Designing a minibinder against a DUF2513 domain-containing protein

The target was a DUF2513 domain-containing protein from Gammaproteobacteria, possibly a single domain of the full protein.

Target sequence: MQRNWDTIREILLAVENLEPEKQLHLSDFPEARAHEVSYHVQLIAQSGLIDVTISQSTSLKAKDFFIRNLTWSGHEFLDSIRVKDTWSKIKSVVAEKGGVMTFEVIKAVSTSLIKSAIGS

Starting binder, 90 residues: SLEEQKKHLEELYPIIVGILEKAAGENKGFEFTVELDEALQNRKGKREIIMVLIVKLKWKGKRNAADISKMTKEEALKKVRETIEELLNQ

Structure prediction before any mutation:
């Protein structure tokens, strides 16, 4: 399954919007998306962006998860991609250059766009 | 410790199943699973294996779930009842 950065952004925004003491869990998403969402939660966890518990069940079903909060790094990354217009521009810039989306590339492009807007 | 957590969850397991069996008897089509298992926890830059007790519910095509692994008995009972009520009132 390929990384989908729109799905990553969606999950991070959902975690940021949690009310105090609430958690984001697999059943908060449509059942048809269970494998997609669970896969991306695992990638986000591996990147250190969320505090989460992920079931290690041996079943063939999508792994359950319970996300408590964004980490400091998770907040900083989301800040780079939160605004829809900025996110669309990031994707366009990377696509125009034939590049691959990575955390590093996204942050660099976001920083460049912000500096251009401020220094205009 | 892991051993102490496992003992606590093993004692809690039948109590939670009893609550869920009652809900299933009172609500046609109510389905549940209760999983006592290992999980990977990523927290504060540490990855560790812990024991979890997870409740999963399904009713009329809708789903809910709760992680009660780190709750006292009283907290877990409250959470499970709330999780059932949320599903039935959707």
């Amino acid at each position: 399954m390929q990384r989908n950065w729109d799905t990553i952004r969606e999950i991070l925004l959902a975690v940021e919007n949690l009310e105090p003491e609430k958690q984001l869990h697999l059943s908060d998403f449509p059942e048809a998306r269970a494998h997609e969402v669970s896969y991306h939660v695992q990638l986000i966890a591996q990147s250190g962006l969320i505090d989460v518990t992920i079931s290690q069940s041996t079943s063939l079903k999508a792994k359950d998860f319970f996300i408590r909060n964004l980490t400091w790094s998770g907040h900083e990354f989301l800040d780079s991609i939160r605004v829809k217009d900025t996110w669309s521009k990031i994707k366009s810039v990377v696509a125009e250059k034939g590049g691959v989306m990575t955390f590093e590339v996204i942050k660099a492009v976001s920083t460049s766009l912000i500096k251009s807007a401020i220094g205009s | 410790s892991l051993e102490e957590q496992k003992k606590h969850l093993e004692e809690l397991y039948p109590i939670i199943v009893g609550i869920l069996e009652k809900a299933a008897g009172e609500n046609k089509g109510f389905e549940f699973t209760v999983e006592l298992d290992e999980a990977l926890q990523n927290r504060k830059g540490k990855r560790e294996i812990i024991m979890v007790l997870i409740v999963k519910l399904k009713w009329k095509g809708k789903r809910n779930a709760a992680d009660i692994s780190k709750m006292t008995k009283e907290e877990a009972l409250k959470k499970v009842r709330e999780t059932i009520e949320e599903l039935l009132n959707q």

The site centred on an exposed strand of the target, from Ile50 to Ser55, with Phe66 and Arg68 nearby and residues from Lys22 to Glu31 forming a flank. The starting binder paired its first strand with this edge through backbone hydrogen bonds, while its second and third strands covered target Phe66.

All structures and outcomes here were computed rather than measured, and real binding may differ. Each variant carried one substitution and was compared with the template, meaning the best design up to that point.

1. What Asn42→Leu produced was tighter predicted binding. In the binder's first strand, asparagine had hydrogen-bonded to the backbone of target Ala45. Leucine instead nestled against Ala45 and Val52, kept the backbone pairing with Val52 and added a backbone hydrogen bond to target Arg68. Nonpolar contact apparently suited this spot, even though binder Gln41 lost its bond to target Thr53. Leu42 was carried forward.

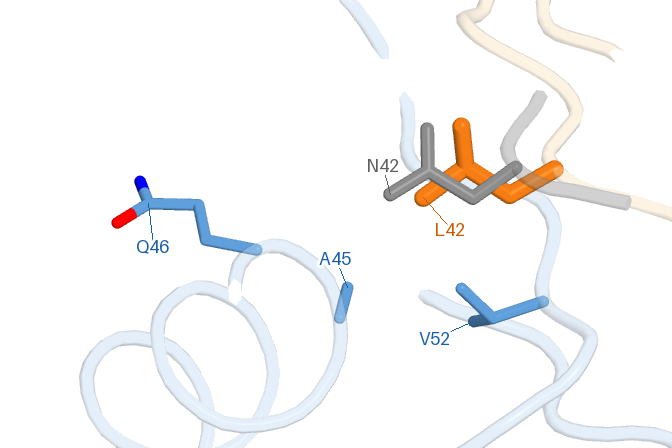
Binder Asn42→Leu, with the old side chain in gray, the new one in orange, and target Ala45, Gln46 and Val52 in blue. Here and below, any dashes link polar atoms that lie close in one sampled model; the discussion ignores those that don't recur across predictions.

2. In the computational screen, Leu40→Tyr was predicted to weaken binding. This first-strand residue kept its backbone bond to target Ile54 and its contact with Gln56, and now also leaned on Ile54. Some contacts appeared elsewhere, but binder Glu38 and Leu42 lost their backbone bonds to target Gln56 and Val52. The larger ring may have disturbed the strand pairing on either side. Leu40 stayed.

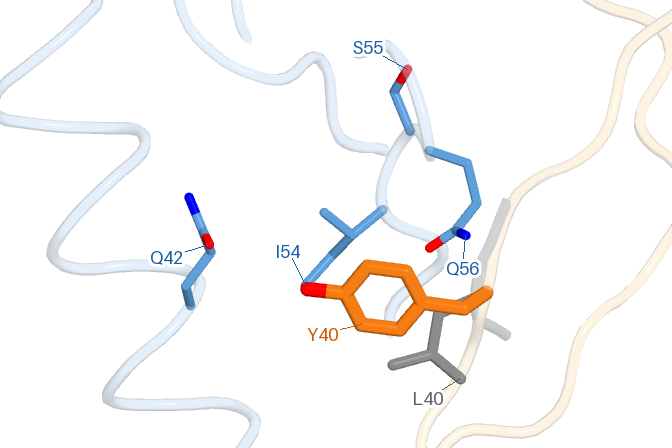
Binder Leu40→Tyr with target Gln42, Ile54, Ser55 and Gln56.

3. The predicted change in binding for Gln41→Tyr was an increase. The first-strand glutamine had only grazed target Val52, Thr53 and Arg68, whereas tyrosine lay against Arg68. Binder Arg43 gave up its own contact with Arg68, and binder Ala65 gained one with target Phe66. Aromatic rings interact favorably with arginine's flat, charged end, which plausibly explained the gain. Tyr41 joined the template.

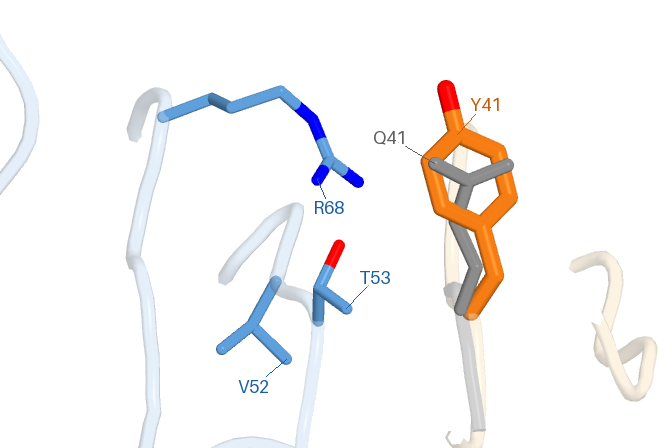
Binder Gln41→Tyr with target Val52, Thr53 and Arg68.

4. For the Tyr41→Ile variant, the computed verdict was strongly detrimental. With the ring that had rested on target Arg68 gone, the binder could no longer be placed reliably. Isoleucine is short, branched and nonpolar, and perhaps offered the arginine neither tyrosine's aromatic face nor glutamine's flexible polar reach. Tyr41 was retained.

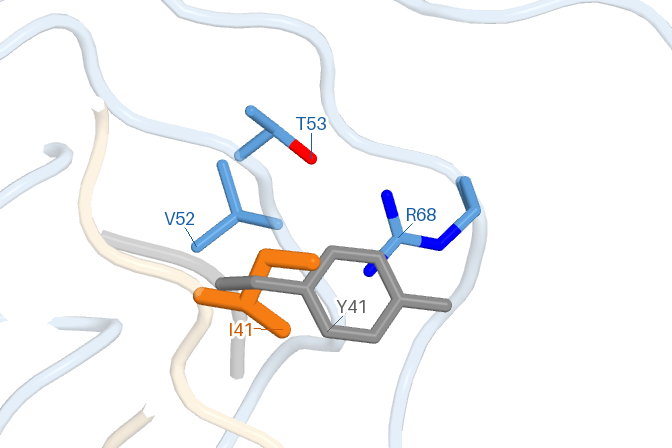
Binder Tyr41→Ile with target Val52, Thr53 and Arg68.

5. With Ala65→Val, the binder was expected to hold the target far more loosely. The alanine, in the third strand, had fitted against target His25 and Phe66. The variant gave no trustworthy arrangement to inspect, but valine branches right beside the backbone and may have crowded this close approach. The template kept alanine.

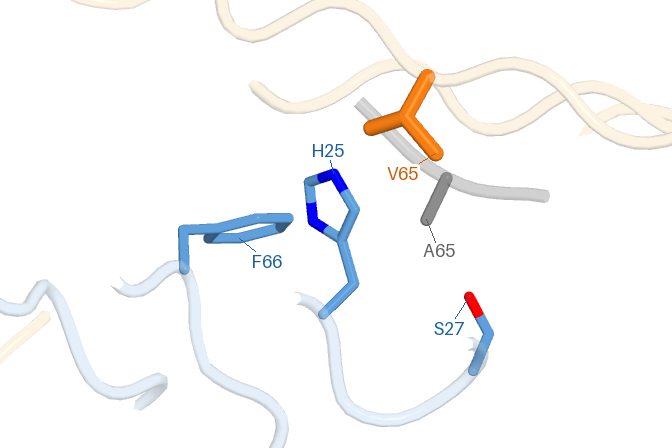
Binder Ala65→Val with target His25, Ser27 and Phe66.

6. Set against the template, the Arg63→Leu variant bound more weakly in the model. The third-strand arginine had lain along target Ser27 and Glu31 and hydrogen-bonded to the backbone of Phe29. Leucine kept only the Ser27 contact, presumably because it lacked both the length and the hydrogen-bond donors. It was not adopted.

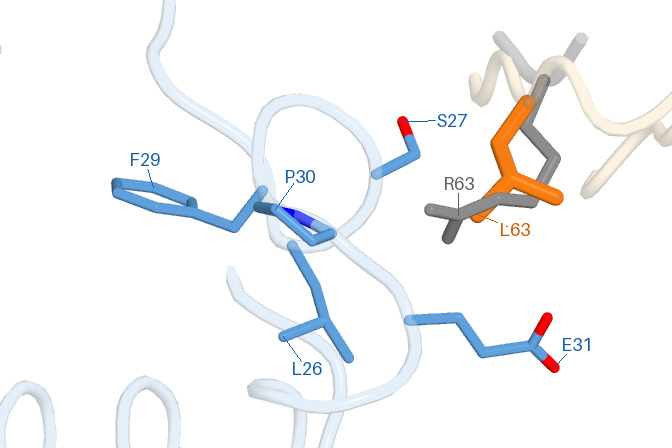
Binder Arg63→Leu with target Leu26, Ser27, Phe29, Pro30 and Glu31.

7. What Arg63→Trp produced was much weaker predicted binding. Arginine's contacts with target Ser27, Phe29 and Glu31 gave way to a complex too uncertain to interpret. Size alone seemed insufficient here, since a rigid, neutral ring is a poor imitation of a flexible chain with a charged tip. Arg63 remained.

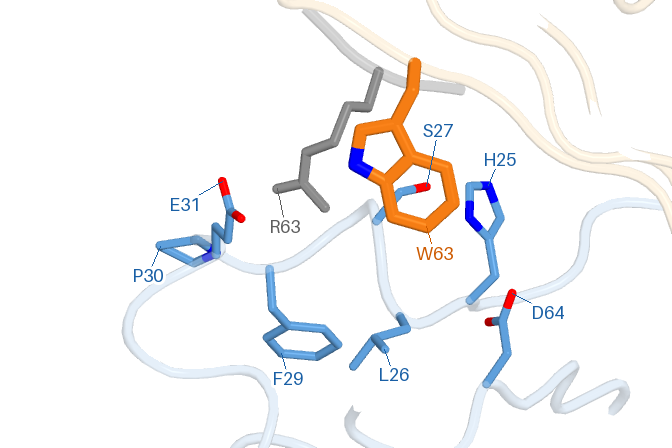
Binder Arg63→Trp with target residues including His25, Ser27, Phe29, Glu31 and Asp64.

8. The screen predicted that Arg63→Pro would weaken binding greatly, and the binder's position on the target became uncertain. Proline could not supply arginine's hydrogen bond to target Phe29. It also lacks a backbone NH and fits poorly in most strands, so it may have distorted the binder's third strand as well. The template was unchanged.

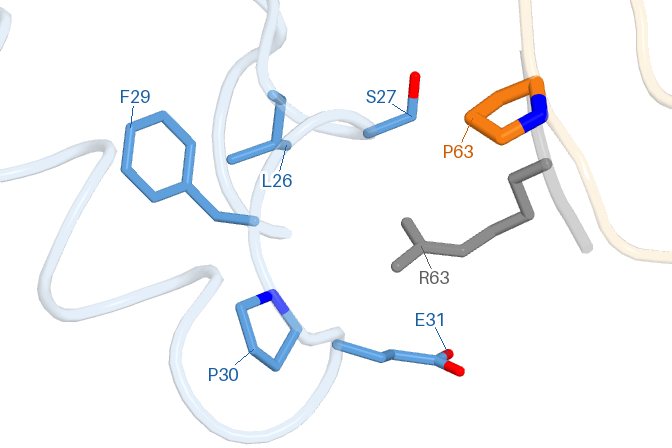
Binder Arg63→Pro with target Leu26, Ser27, Phe29, Pro30 and Glu31.

9. For Glu86→Lys, the modelled change in binding was a large decrease. The glutamate, in the binder's second helix, had formed a salt bridge with target Lys22. No dependable complex emerged after the charge reversal, which probably turned an attraction into a repulsion between two lysines. Glu86 was kept.

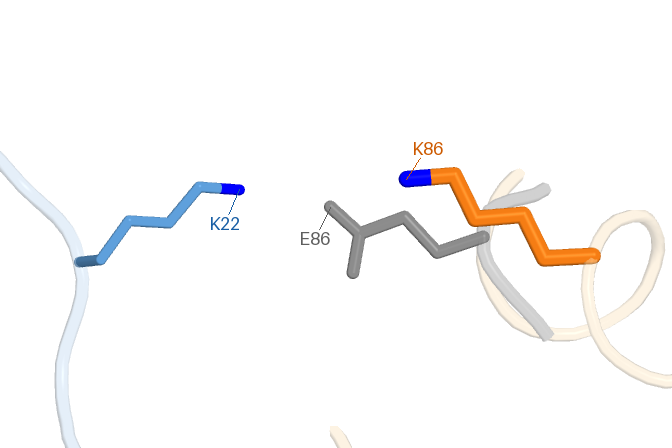
Binder Glu86→Lys with target Lys22.

10. The Leu42→Lys variant was judged detrimental to predicted binding. Lysine preserved the backbone bonds to target Val52 and Arg68, touched Ala45 and, like the original asparagine, hydrogen-bonded to the Ala45 backbone. It lost leucine's side-chain contact with Val52. Both polar residues thus trailed leucine, suggesting that covering Val52 was worth more than that hydrogen bond. Leu42 stayed.

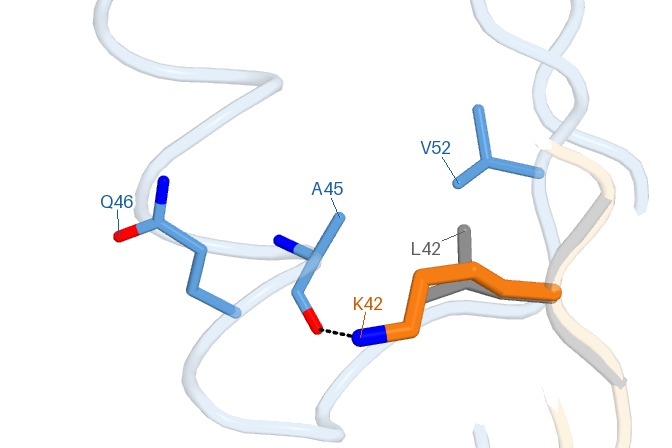
Binder Leu42→Lys with target Ala45, Gln46 and Val52.

11. As for Ala39→Leu, the binder was predicted to grip the target much more loosely. This first-strand alanine had made only glancing contact with the target from Thr53 to Gln56, and the model could not settle on a placement for the variant. Such light contacts did not explain the loss, although a larger side chain may have lacked room beside the paired strands. Ala39 remained.

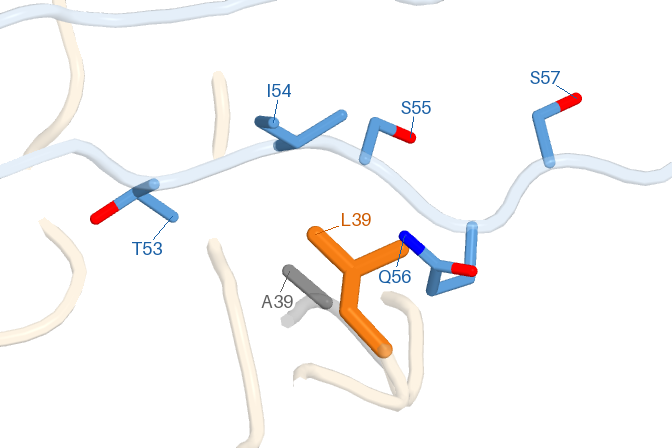
Binder Ala39→Leu, laid onto the template's pose, with target Thr53, Ile54, Ser55, Gln56 and Ser57.

12. Compared with the template, the Ala65→Leu variant was computed to bind more weakly. Leucine still met target His25 and Phe66, but binder Arg63 lost its hydrogen bond to target Phe29, and binder Asp67 lost touch with Phe66. The extra bulk seemingly displaced its neighbors. Because the smaller valine had fared worse, shape probably mattered as well as size. Alanine was again retained.

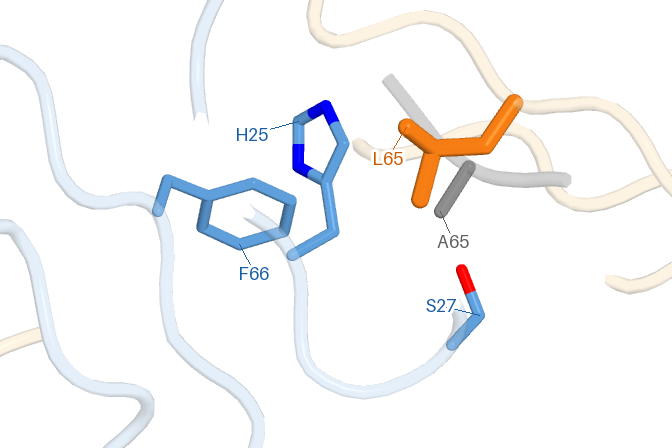
Binder Ala65→Leu with target His25, Ser27 and Phe66.

13. Lys44→Leu produced far weaker binding in the prediction. The lysine, in the loop after the binder's first strand, had hydrogen-bonded through its backbone to target Asp51, and the variant had no reliable bound position. Leucine could in principle make the same bond, so that contact did not account for the result. Lys44 stayed.

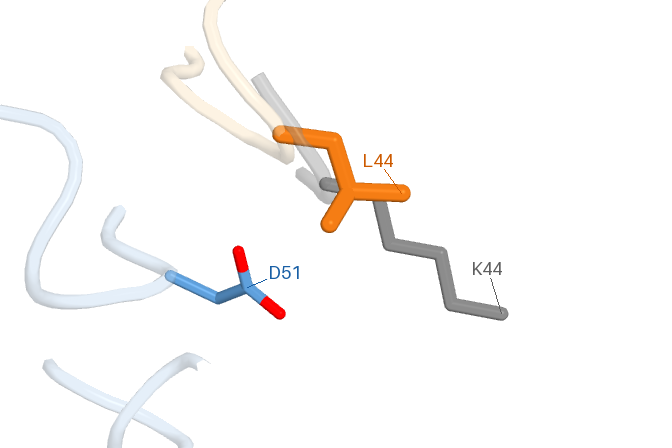
Binder Lys44→Leu with target Asp51.

14. In the screen, Ala39→Val was predicted to weaken binding severely. Where alanine had skimmed the target from Thr53 to Gln56, valine, like leucine, left the complex unresolved. Valine normally suits strands, so the two results together suggested a limit on side-chain size at this position. The template kept Ala39.

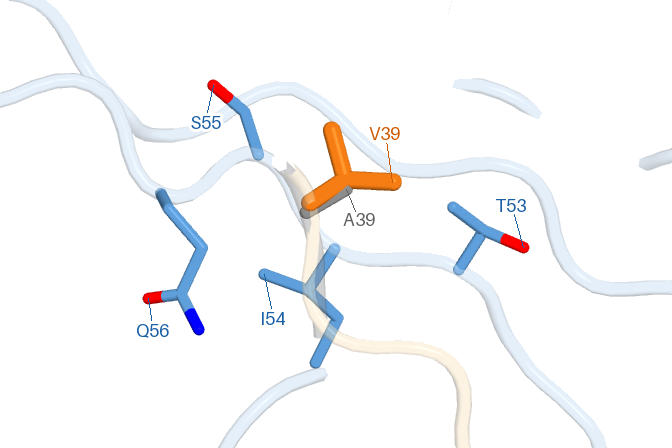
Binder Ala39→Val with target Thr53, Ile54, Ser55 and Gln56.

15. The computed change in binding for Arg43→Glu was a large increase. The first-strand arginine had rested against target Asp51. Glutamate kept that contact, despite the like charge, and formed a salt bridge with target Arg68. Elsewhere, binder Asp37 and Asn64 gained hydrogen bonds to target Ser55 and His25 respectively, and binder Glu35 no longer sat close to the like-charged target Asp64. Complementing Arg68 apparently outweighed any repulsion from Asp51 and may have seated the whole binder better. Glu43 was carried forward.

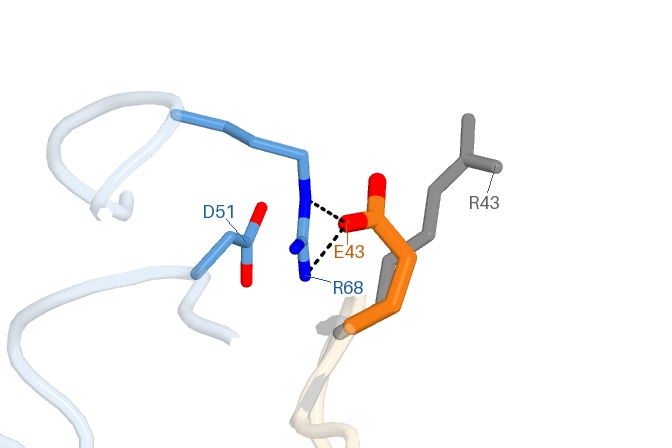
Binder Arg43→Glu with target Asp51 and Arg68.

16. The verdict on Ile54→Met was that it made little difference to predicted binding. In the binder's second strand, isoleucine had contacted target Asp64 and Phe66. Methionine did likewise and also reached target Ser55, with no evident benefit. Either nonpolar side chain seemed adequate to cover this patch, and the template kept isoleucine.

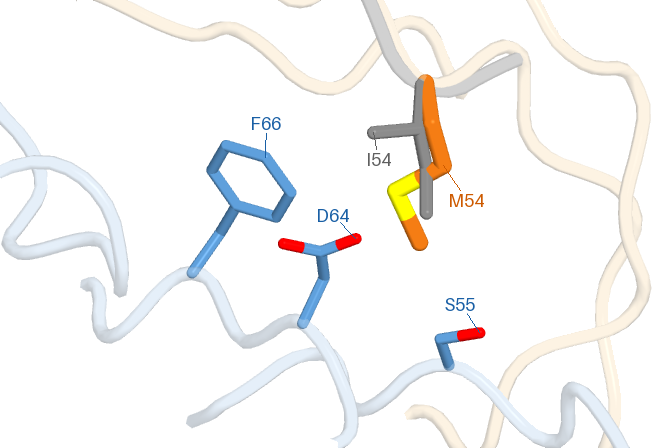
Binder Ile54→Met with target Ser55, Asp64 and Phe66.

17. With Asp67→Gln, the binder was expected to hold the target about as well as the template did. Both side chains lay against target Phe66 from the third strand, and binder Asp37 picked up a contact with target Ser57. The negative charge at binder position 67 therefore appeared dispensable, but removing it brought no clear advantage. Asp67 remained.

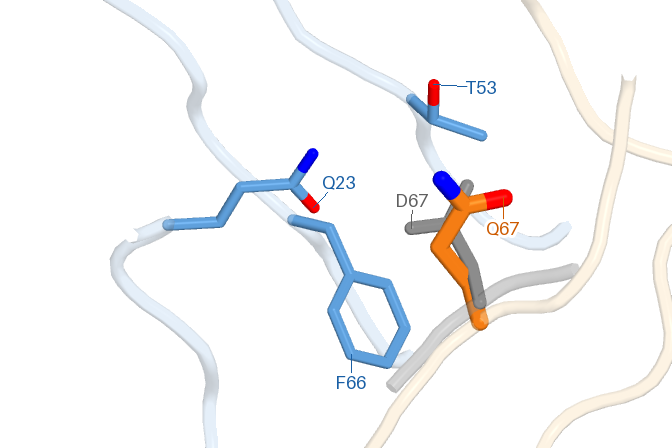
Binder Asp67→Gln with target Gln23, Thr53 and Phe66.

18. Against the template, the Arg63→Asp variant bound far more weakly in the model. Aspartate merely brushed target Ser27 and lost arginine's contacts with Phe29 and Glu31. The hydrogen bonds from binder Asp37 and Asn64 also vanished, and binder Glu35 again approached target Asp64. A short, negative side chain was probably ill suited to reaching a backbone carbonyl near a glutamate. Arg63 was kept.

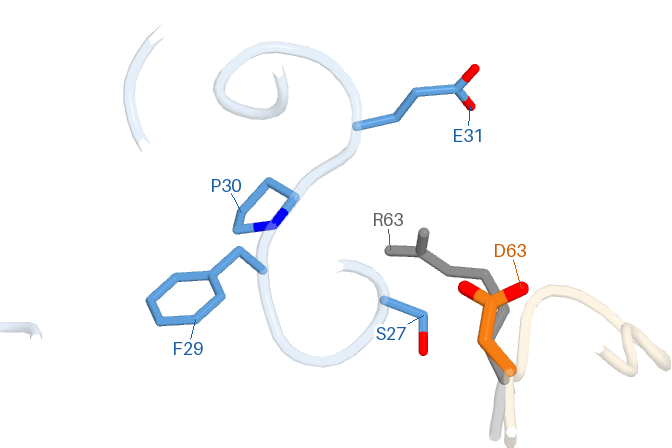
Binder Arg63→Asp with target Ser27, Phe29, Pro30 and Glu31.

19. What Glu43→Asp produced was essentially unaltered predicted binding. The shorter acid kept the salt bridge to target Arg68 and stayed near Asp51, though no longer pressed against it, while binder Asp37 gained a contact with target Ser57. Charge seemed to matter more than length at this position. The template retained Glu43.

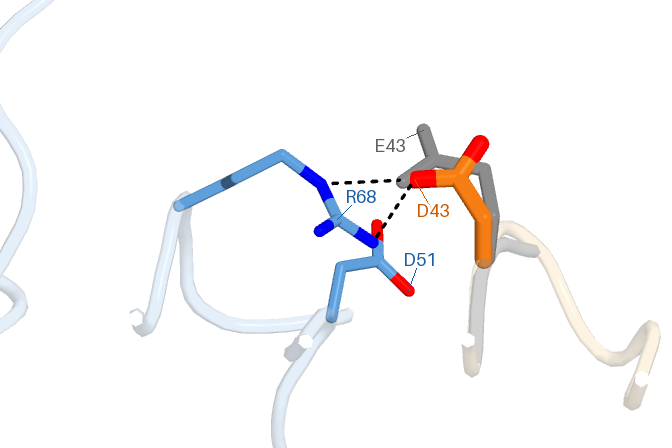
Binder Glu43→Asp with target Asp51 and Arg68.

The best design overall was variant 15, which combined Asn42→Leu, Gln41→Tyr and Arg43→Glu. It was predicted to bind far better than the starting binder, and its interface was modelled with confidence.

Final sequence: SLEEQKKHLEELYPIIVGILEKAAGENKGFEFTVELDEALYLEKGKREIIMVLIVKLKWKGKRNAADISKMTKEEALKKVRETIEELLNQ

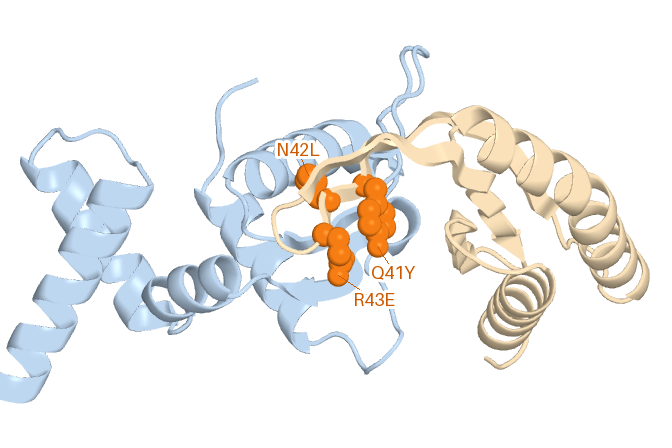
The whole final complex, with the target in pale blue, the binder in pale orange, and the substituted binder side chains Tyr41, Leu42 and Glu43 as orange spheres.

The predictions favored a binder whose first strand paired with the target's exposed edge, joining the backbones of binder residues 38, 40 and 42 to target Gln56, Ile54 and Val52. Every gain came from side chains on that strand: an aromatic ring at 41 against target Arg68, a nonpolar leucine at 42 over target Ala45 and Val52, and an acid of either length at 43 to complement Arg68. On the flank, the predictions favored a long, positive hydrogen-bond donor at binder position 63, where arginine surpassed every replacement tried, and an acid at 86 facing target Lys22. Around target Phe66 there was some freedom, with isoleucine or methionine serving at binder position 54 and aspartate or glutamine at 67.

The predictions disfavored enlarging the binder's alanines at 39 and 65, placing tyrosine at 40, isoleucine at 41 or leucine at 44, using a polar residue at 42, and putting a positive charge at 43 or 86. Overall, they favored matching the target's charges and covering its nonpolar patches with side chains compact enough to leave the strand pairing intact.